# Designing a minibinder for HU-alpha

The target is the DNA-binding protein HU-alpha from Burkholderia pseudomallei.

Target sequence: MNKQELIDAVAAQTGASKAQTGETLDTLLEVIKKAVSKGDSVQLIGFGSFGSGKRAARTGRNPKTGETIKIPAAKTVKFTAGKAFKDAVNKR

Starting binder: SDDMELLVLGVVLLAEIYGPEYAADDEEYETELELADDGNYYFTVTLSDGTEYVYPFTKDEVEALVQ

Predicted starting complex, target first:
């Protein structure tokens, strides 16, 4: 599911227009972006939380191949899934 | 495209796609999406014992998720 498909699904469930739903989603994302960019977290109880950070260059494993890969230094967004999110994902 | 938007939406969508593989094994797992200095994105699942599984993505692949 991509961003446009998400907008379509939300609009269908709420009865709002796709245009209004898209504007609301963009505003939501902007608020999350600004908070996380300042080093704050955004906690959505029952869903999960967003945070930010930086990681130094490191190596990791690709689970498909088992081979190590080199990962450059990075800015990050961390999402920690809440129990309800994990339960929904696992159920399928 | 806004790099932070890609990170925020991308991490949620990738957690939904890849999370089931890890949810049965570790209820405390965490997910993270990184934009690295090489311009690629790296999706990391970290287990409670510190084990990391990393999925590399190009910018185009992440943009396809969040467009």
């Amino acid at each position: 599911m991509n961003k446009q498909e998400l907008i379509d699904a939300v609009a269908a469930q709420t009865g709002a227009s796709k245009a209004q739903t898209g504007e609301t989603l963009d505003t939501l994302l902007e608020v999350i972006k600004k908070a996380v960019s300042k080093g704050d977290s955004v906690q959505l109880i029952g869903f999960g939380s967003f945070g930010s950070g930086k990681r130094a260059a490191r190596t990791g494993r690709n689970p498909k191949t088992g081979e190590t890969i080199k990962i450059p230094a990075a800015k990050t967004v961390k999402f920690t899934a809440g129990k309800a999110f994990k339960d929904a994902v696992n159920k399928r | 495209s806004d790099d932070m938007e890609l990170l925020v939406l991308g991490v949620v969508l990738l957690a939904e796609i890849y999370g089931p593989e890890y949810a049965a094994d570790d209820e405390e797992y965490e997910t993270e999406l990184e934009l690295a200095d090489d311009g690629n994105y790296y999706f990391t699942v970290t287990l409670s014992d510190g084990t990391e599984y990393v999925y590399p993505f190009t910018k185009d692949e992440v943009e396809a998720l969040v467009q």

All structures and effects on binding described here come from computer prediction, not from laboratory measurement.

## The binder's strands and their surroundings

Q: What happens with A23L in a binder loop and Y29F in its first strand?

A: The mutant ranks about level with the starting design, which stays. Leucine reaches the target's V89 and N90, where alanine only grazes N90. Phenylalanine loses most of tyrosine's contact with target K86, so the effects may cancel.

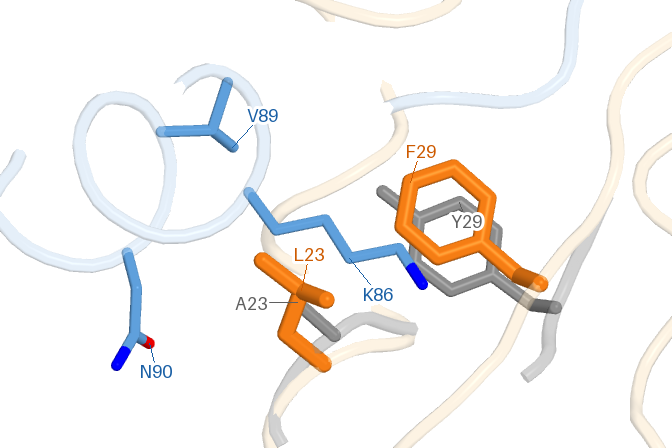
A23L and Y29F near target K86, V89 and N90, with old side chains gray, new ones orange and target residues blue. These views use one predicted model apiece and draw its polar contacts as dashes; the text goes by what most predictions agree on, which may be fewer bonds.

Q: How about V54H in the third strand with L65Q in the second helix?

A: This pair ranks lower and is dropped. Originally, V54 lies against target I69 and I71, and L65 makes a backbone hydrogen bond to target K3. The mutant cannot be placed reliably, so a mismatch between polar histidine and those isoleucines is only a guess.

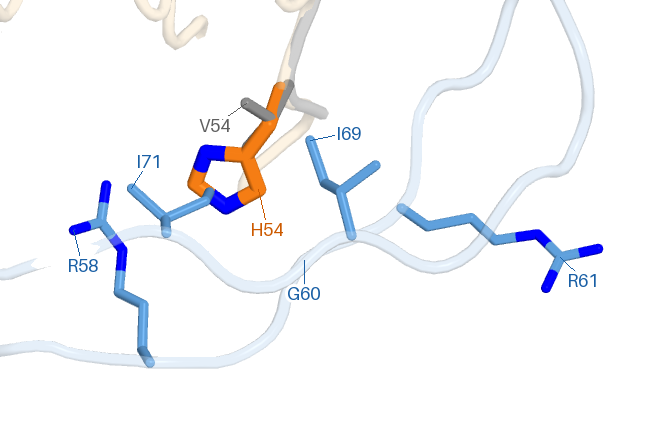
V54H with target R58, G60, R61, I69 and I71.

Q: What do E5K in the first helix and E32K in the first strand do?

A: They are predicted to weaken binding greatly. E5 and E32 form salt bridges with target K3 and R55, respectively. Lysines would plausibly repel those positive partners, though the mutant's position is uncertain.

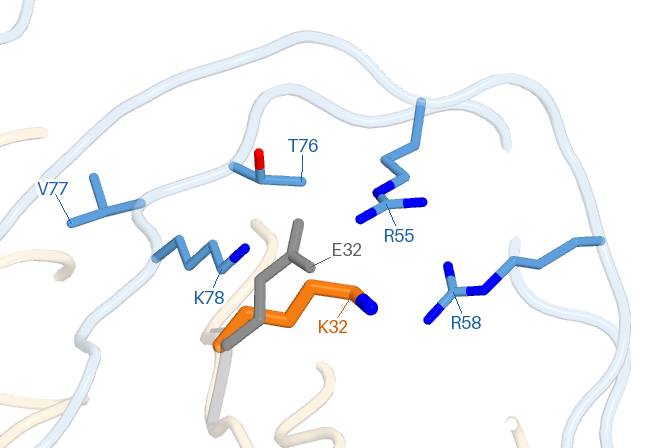
E32K beside target R55, R58, T76 and K78.

Q: Does T31M in the first strand make a difference?

A: It is predicted to be harmless, but is not kept. Threonine hydrogen-bonds to the backbone of target F79, while methionine only brushes F79 and A81. A new contact between binder Y55 and target K64 may compensate.

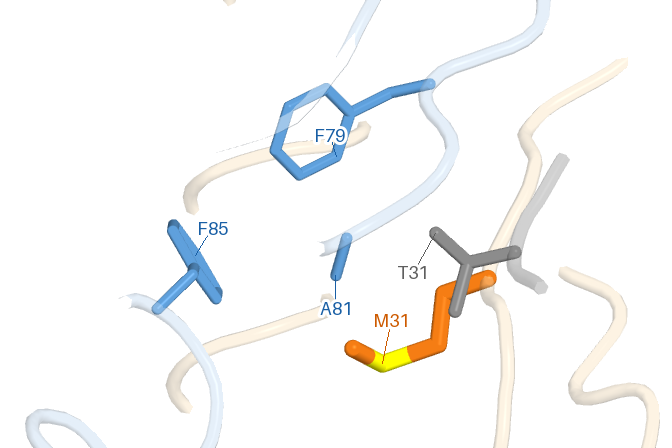
T31M near target F79, A81 and F85.

Q: And E30R with L33A, on the same strand?

A: The mutant comes out behind in the prediction, with no dependable placement. E30 has a salt bridge to target K78, which arginine could not keep. L33 pairs with target V77 through its backbone, so that contact says little about shortening the side chain.

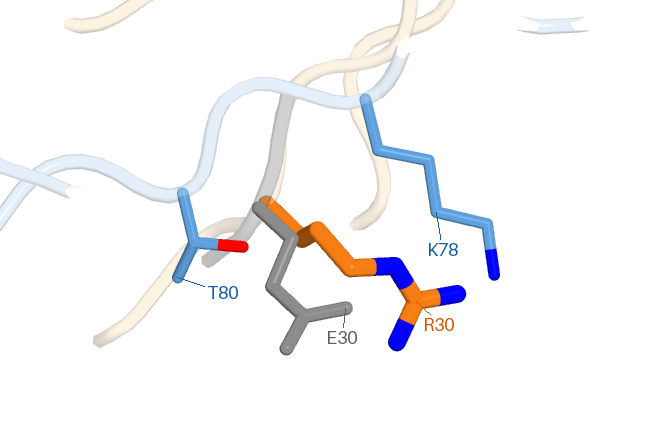
E30R with target K78 and T80.

Q: What if T31M comes with P20A in the first helix?

A: This is a predicted gain, and becomes the best design so far. M31 now rests against target F79 and keeps the backbone pairing, while A20 touches target V89 more lightly than proline. Since T31M alone is neutral, P20A appears to matter, alone or in combination, perhaps by letting the binder settle differently.

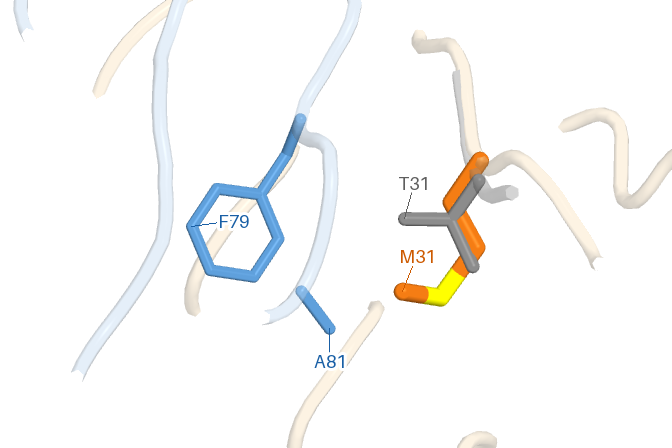
T31M beside target F79 and A81.

Q: How do T44S in the second strand and V66A in the second helix fare?

A: They rank higher, and both are carried forward. Serine loses threonine's hydrogen bond to target R58, and position 66 still only skims target K3. Binder E34 regains a salt bridge with target R55, which may help, but neither swap can be credited separately.

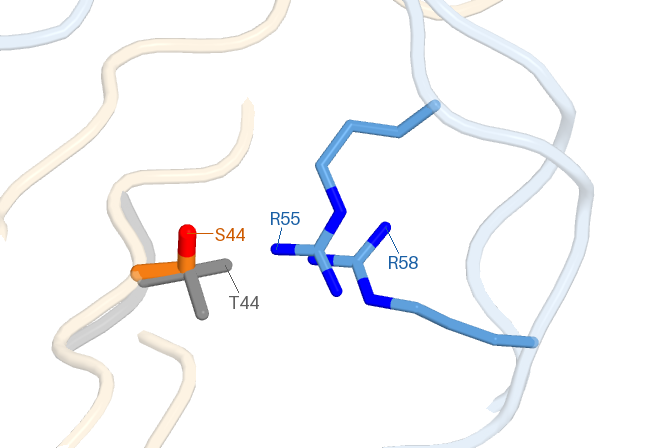
T44S near target R55 and R58.

Q: What comes of M31D and E32Y in the first strand?

A: The result is a large predicted loss, with no trustworthy pose. A charge replaces the methionine lying against target F79, and tyrosine cannot keep E32's salt bridge to target R55. Either swap could contribute.

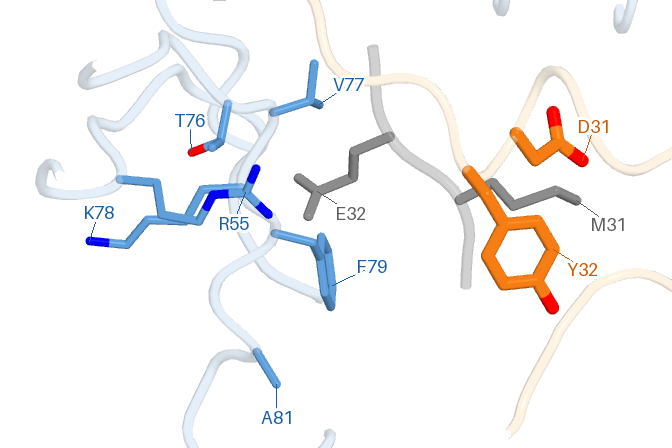
M31D and E32Y with target R55, T76, K78 and F79.

Q: What does A36S, at the end of that strand, do?

A: It ranks far lower. Serine keeps alanine's contact with target P72 and adds a hydrogen bond to its backbone, but binder D3 and L35 lose side-chain contacts with target K75. Accommodating the hydroxyl may shift the binder, costing more than the new bond returns.

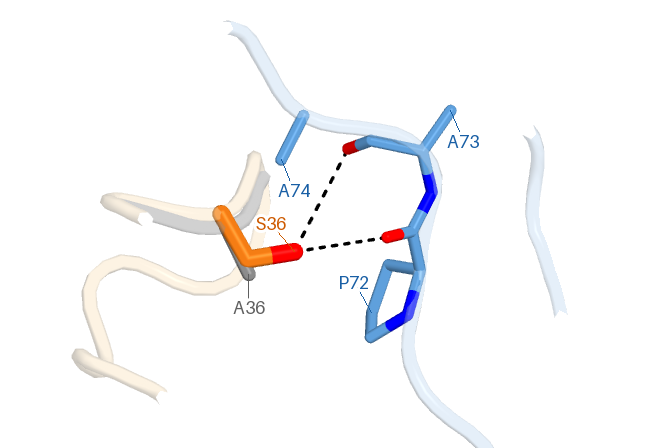
A36S beside target P72, A73 and A74.

## The first helix and the neighboring sheet

Q: How does L7D in the first helix fare?

A: It is predicted to be very harmful. Leucine lies against target K75 and V77, whereas aspartate retains only V77. Salt bridges from binder D2 and D3 also disappear. A charge beside nonpolar valine is probably costly because it must shed water.

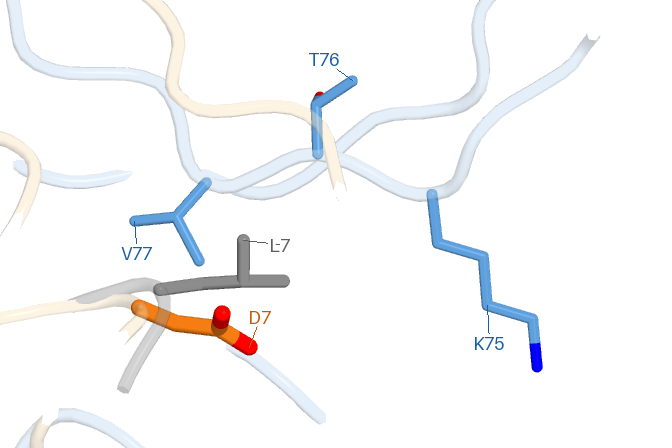
L7D with target K75, T76 and V77.

Q: What about F57L in the third strand?

A: The swap is predicted to strengthen binding and joins the best design so far. Neither side chain touches the target consistently, yet binder M4 gains contact with target V77, and binder E5 with target K33. The effect is presumably indirect, perhaps through the binder's own packing.

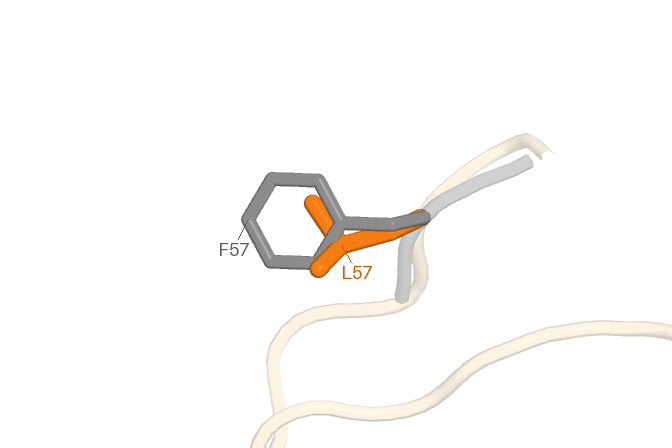
F57L, with no target residue near enough to draw.

Q: What follows from L7T in the first helix and A23V in the loop?

A: The mutant comes out far behind in the prediction. Threonine keeps target V77 but loses leucine's reach to K75 and T76, again suggesting a need for a longer nonpolar side chain. Valine also gives up A23's contact and backbone hydrogen bond with target N90, so the blame may be shared.

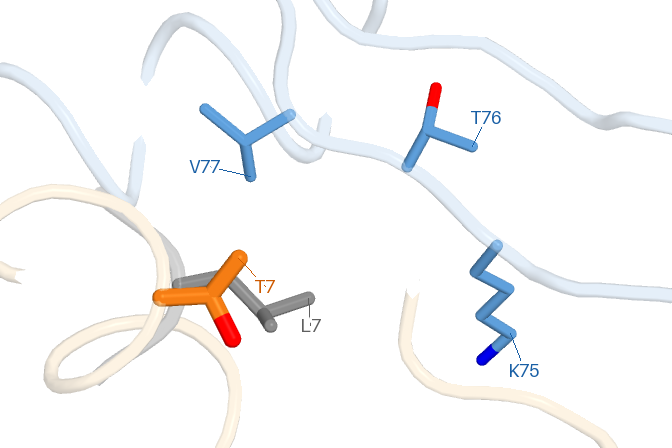
L7T near target K75, T76 and V77.

Q: How do M31V and L33N in the first strand compare?

A: They rank lower, although backbone pairing with target F79 and V77 survives. Binder E5 loses contact with target L29 and K33, and binder L7 with target T76. These strand side chains may therefore help position the helix.

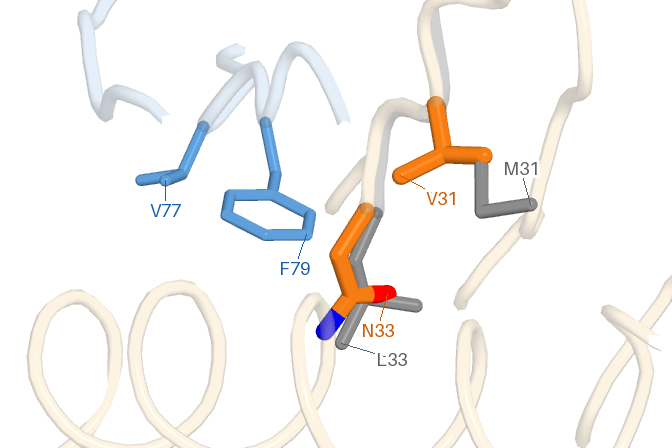
M31V and L33N with target V77 and F79.

Q: And G19Y in the first helix with E30I in the first strand?

A: Together they are a predicted loss. Tyrosine meets target F85 and V89, where glycine only grazes V89, but binder A15 loses its contact with F85. Isoleucine still touches target K78 without offering an opposite charge, another possible cost.

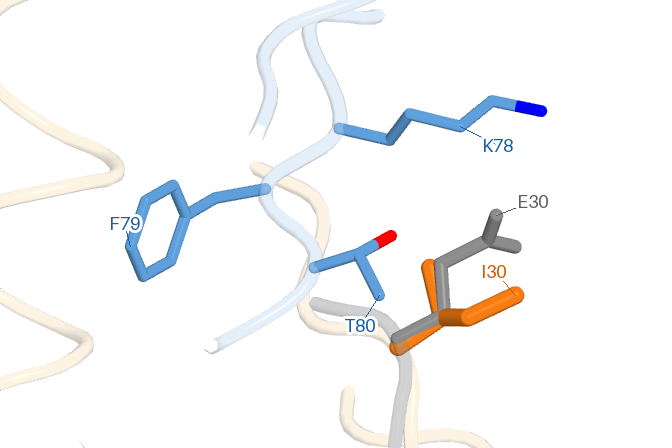
E30I beside target K78, F79 and T80.

Q: What happens with L33S in the first strand and V54W in the third?

A: Binding is predicted to weaken sharply, and the pose is unresolved. V54 fits against target G60, I69 and I71, where tryptophan may be too bulky. Serine also removes a nonpolar side chain where the binder pairs with target V77.

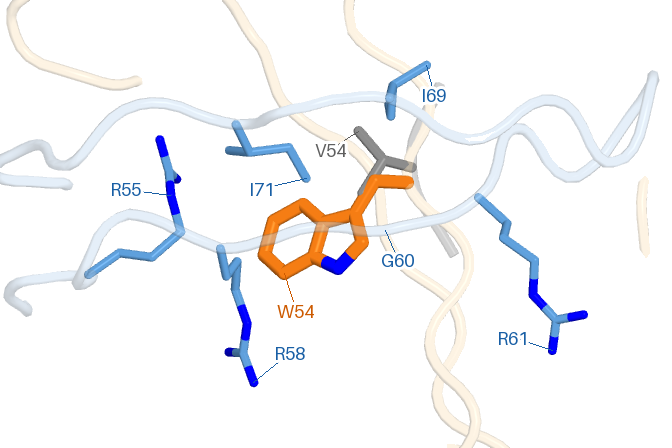
V54W among target G60, R61, I69 and I71.

Q: What about E16P in the first helix with E32Y in the first strand?

A: The pair comes out ahead in the prediction and is kept. Position 16 trades a salt bridge with target R92 for contact with target F85. Y32 lies along target R55 and K78, giving up glutamate's salt bridge and hydrogen bond, while binder S44 gains a hydrogen bond to R55. Tyrosine is thus acceptable here, which points toward M31D in the earlier loss.

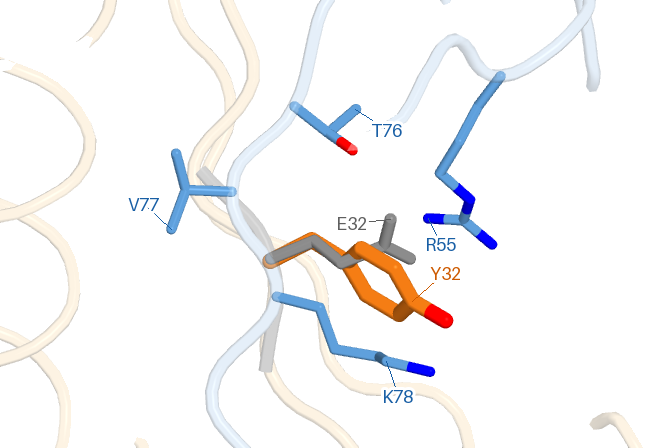
E32Y with target R55, T76, V77 and K78.

Q: How do P16F in the first helix and Y55V in the third strand fare?

A: They rank far lower. Phenylalanine contacts target L44 and F47 instead of F85, while valine keeps tyrosine's contact with target P63. Binder D2 and M4 lose their hold on target K33, suggesting that the larger ring displaces the helix.

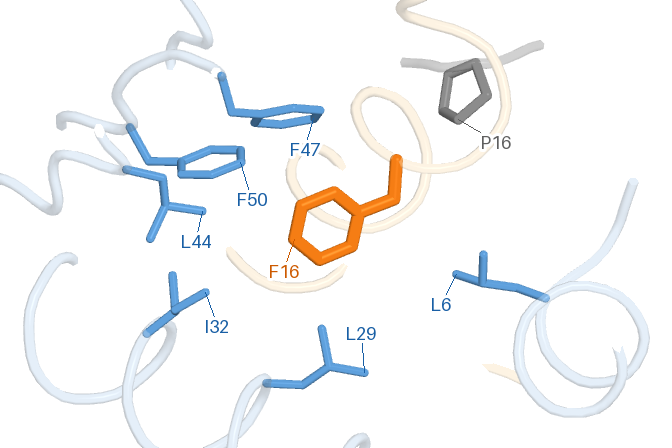
P16F near target L44, F47 and F50, with the old binder overlaid on the new pose.

## The binder's loops

Q: What do S1D at the chain's start and D38N in a loop do?

A: They are predicted to be harmful and are not kept. Position 1 has no stable target contact either way, and position 38 touches target P72 in both versions. These contacts do not explain the loss.

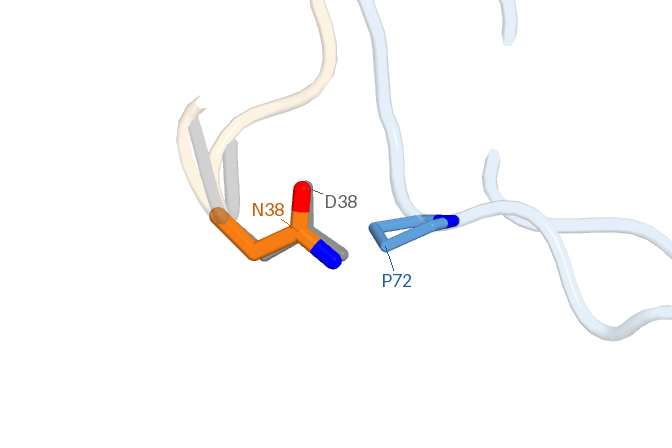
D38N beside target P72.

## The whole interface

The best design overall carries E16P, P20A, T31M, E32Y, T44S, F57L and V66A. It ranks far higher than the start, and its interface is confidently predicted.

Final binder: SDDMELLVLGVVLLAPIYGAEYAADDEEYEMYLELADDGNYYFSVTLSDGTEYVYPLTKDEVEALAQ

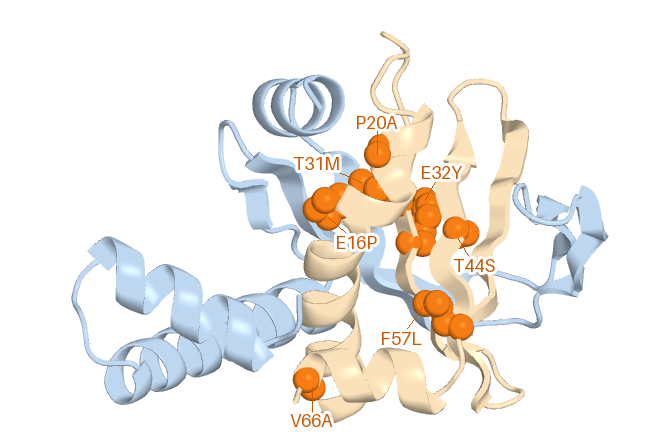
The final complex, with the target pale blue, the binder pale orange and changed side chains as orange spheres.

The predictions favor a binder strand whose positions 31, 33 and 35 pair with the backbone of target F79, V77 and K75. Methionine or threonine suits 31, tyrosine or glutamate suits 32, and alanine is preferred to serine at 36. Every mutant replacing L33 ranks lower, though each carries another swap.

On the first helix, they favor leucine at 7 against target K75 to V77, and modest nonpolar side chains at 8, 11, 12, 15 and 16 facing target F50, F79 and F85. Compact V54 fits beside target I71. Around these, the binder's acidic D2, D3, E30, E34 and E52 meet the target's basic K33, K75, K78, R55 and R58.

The predictions disfavor aspartate at binder position 7. With less certainty, because the swaps come in pairs, they also argue against positive charges at 5, 30 and 32, aspartate at 31, and bulky rings at 16 and 54.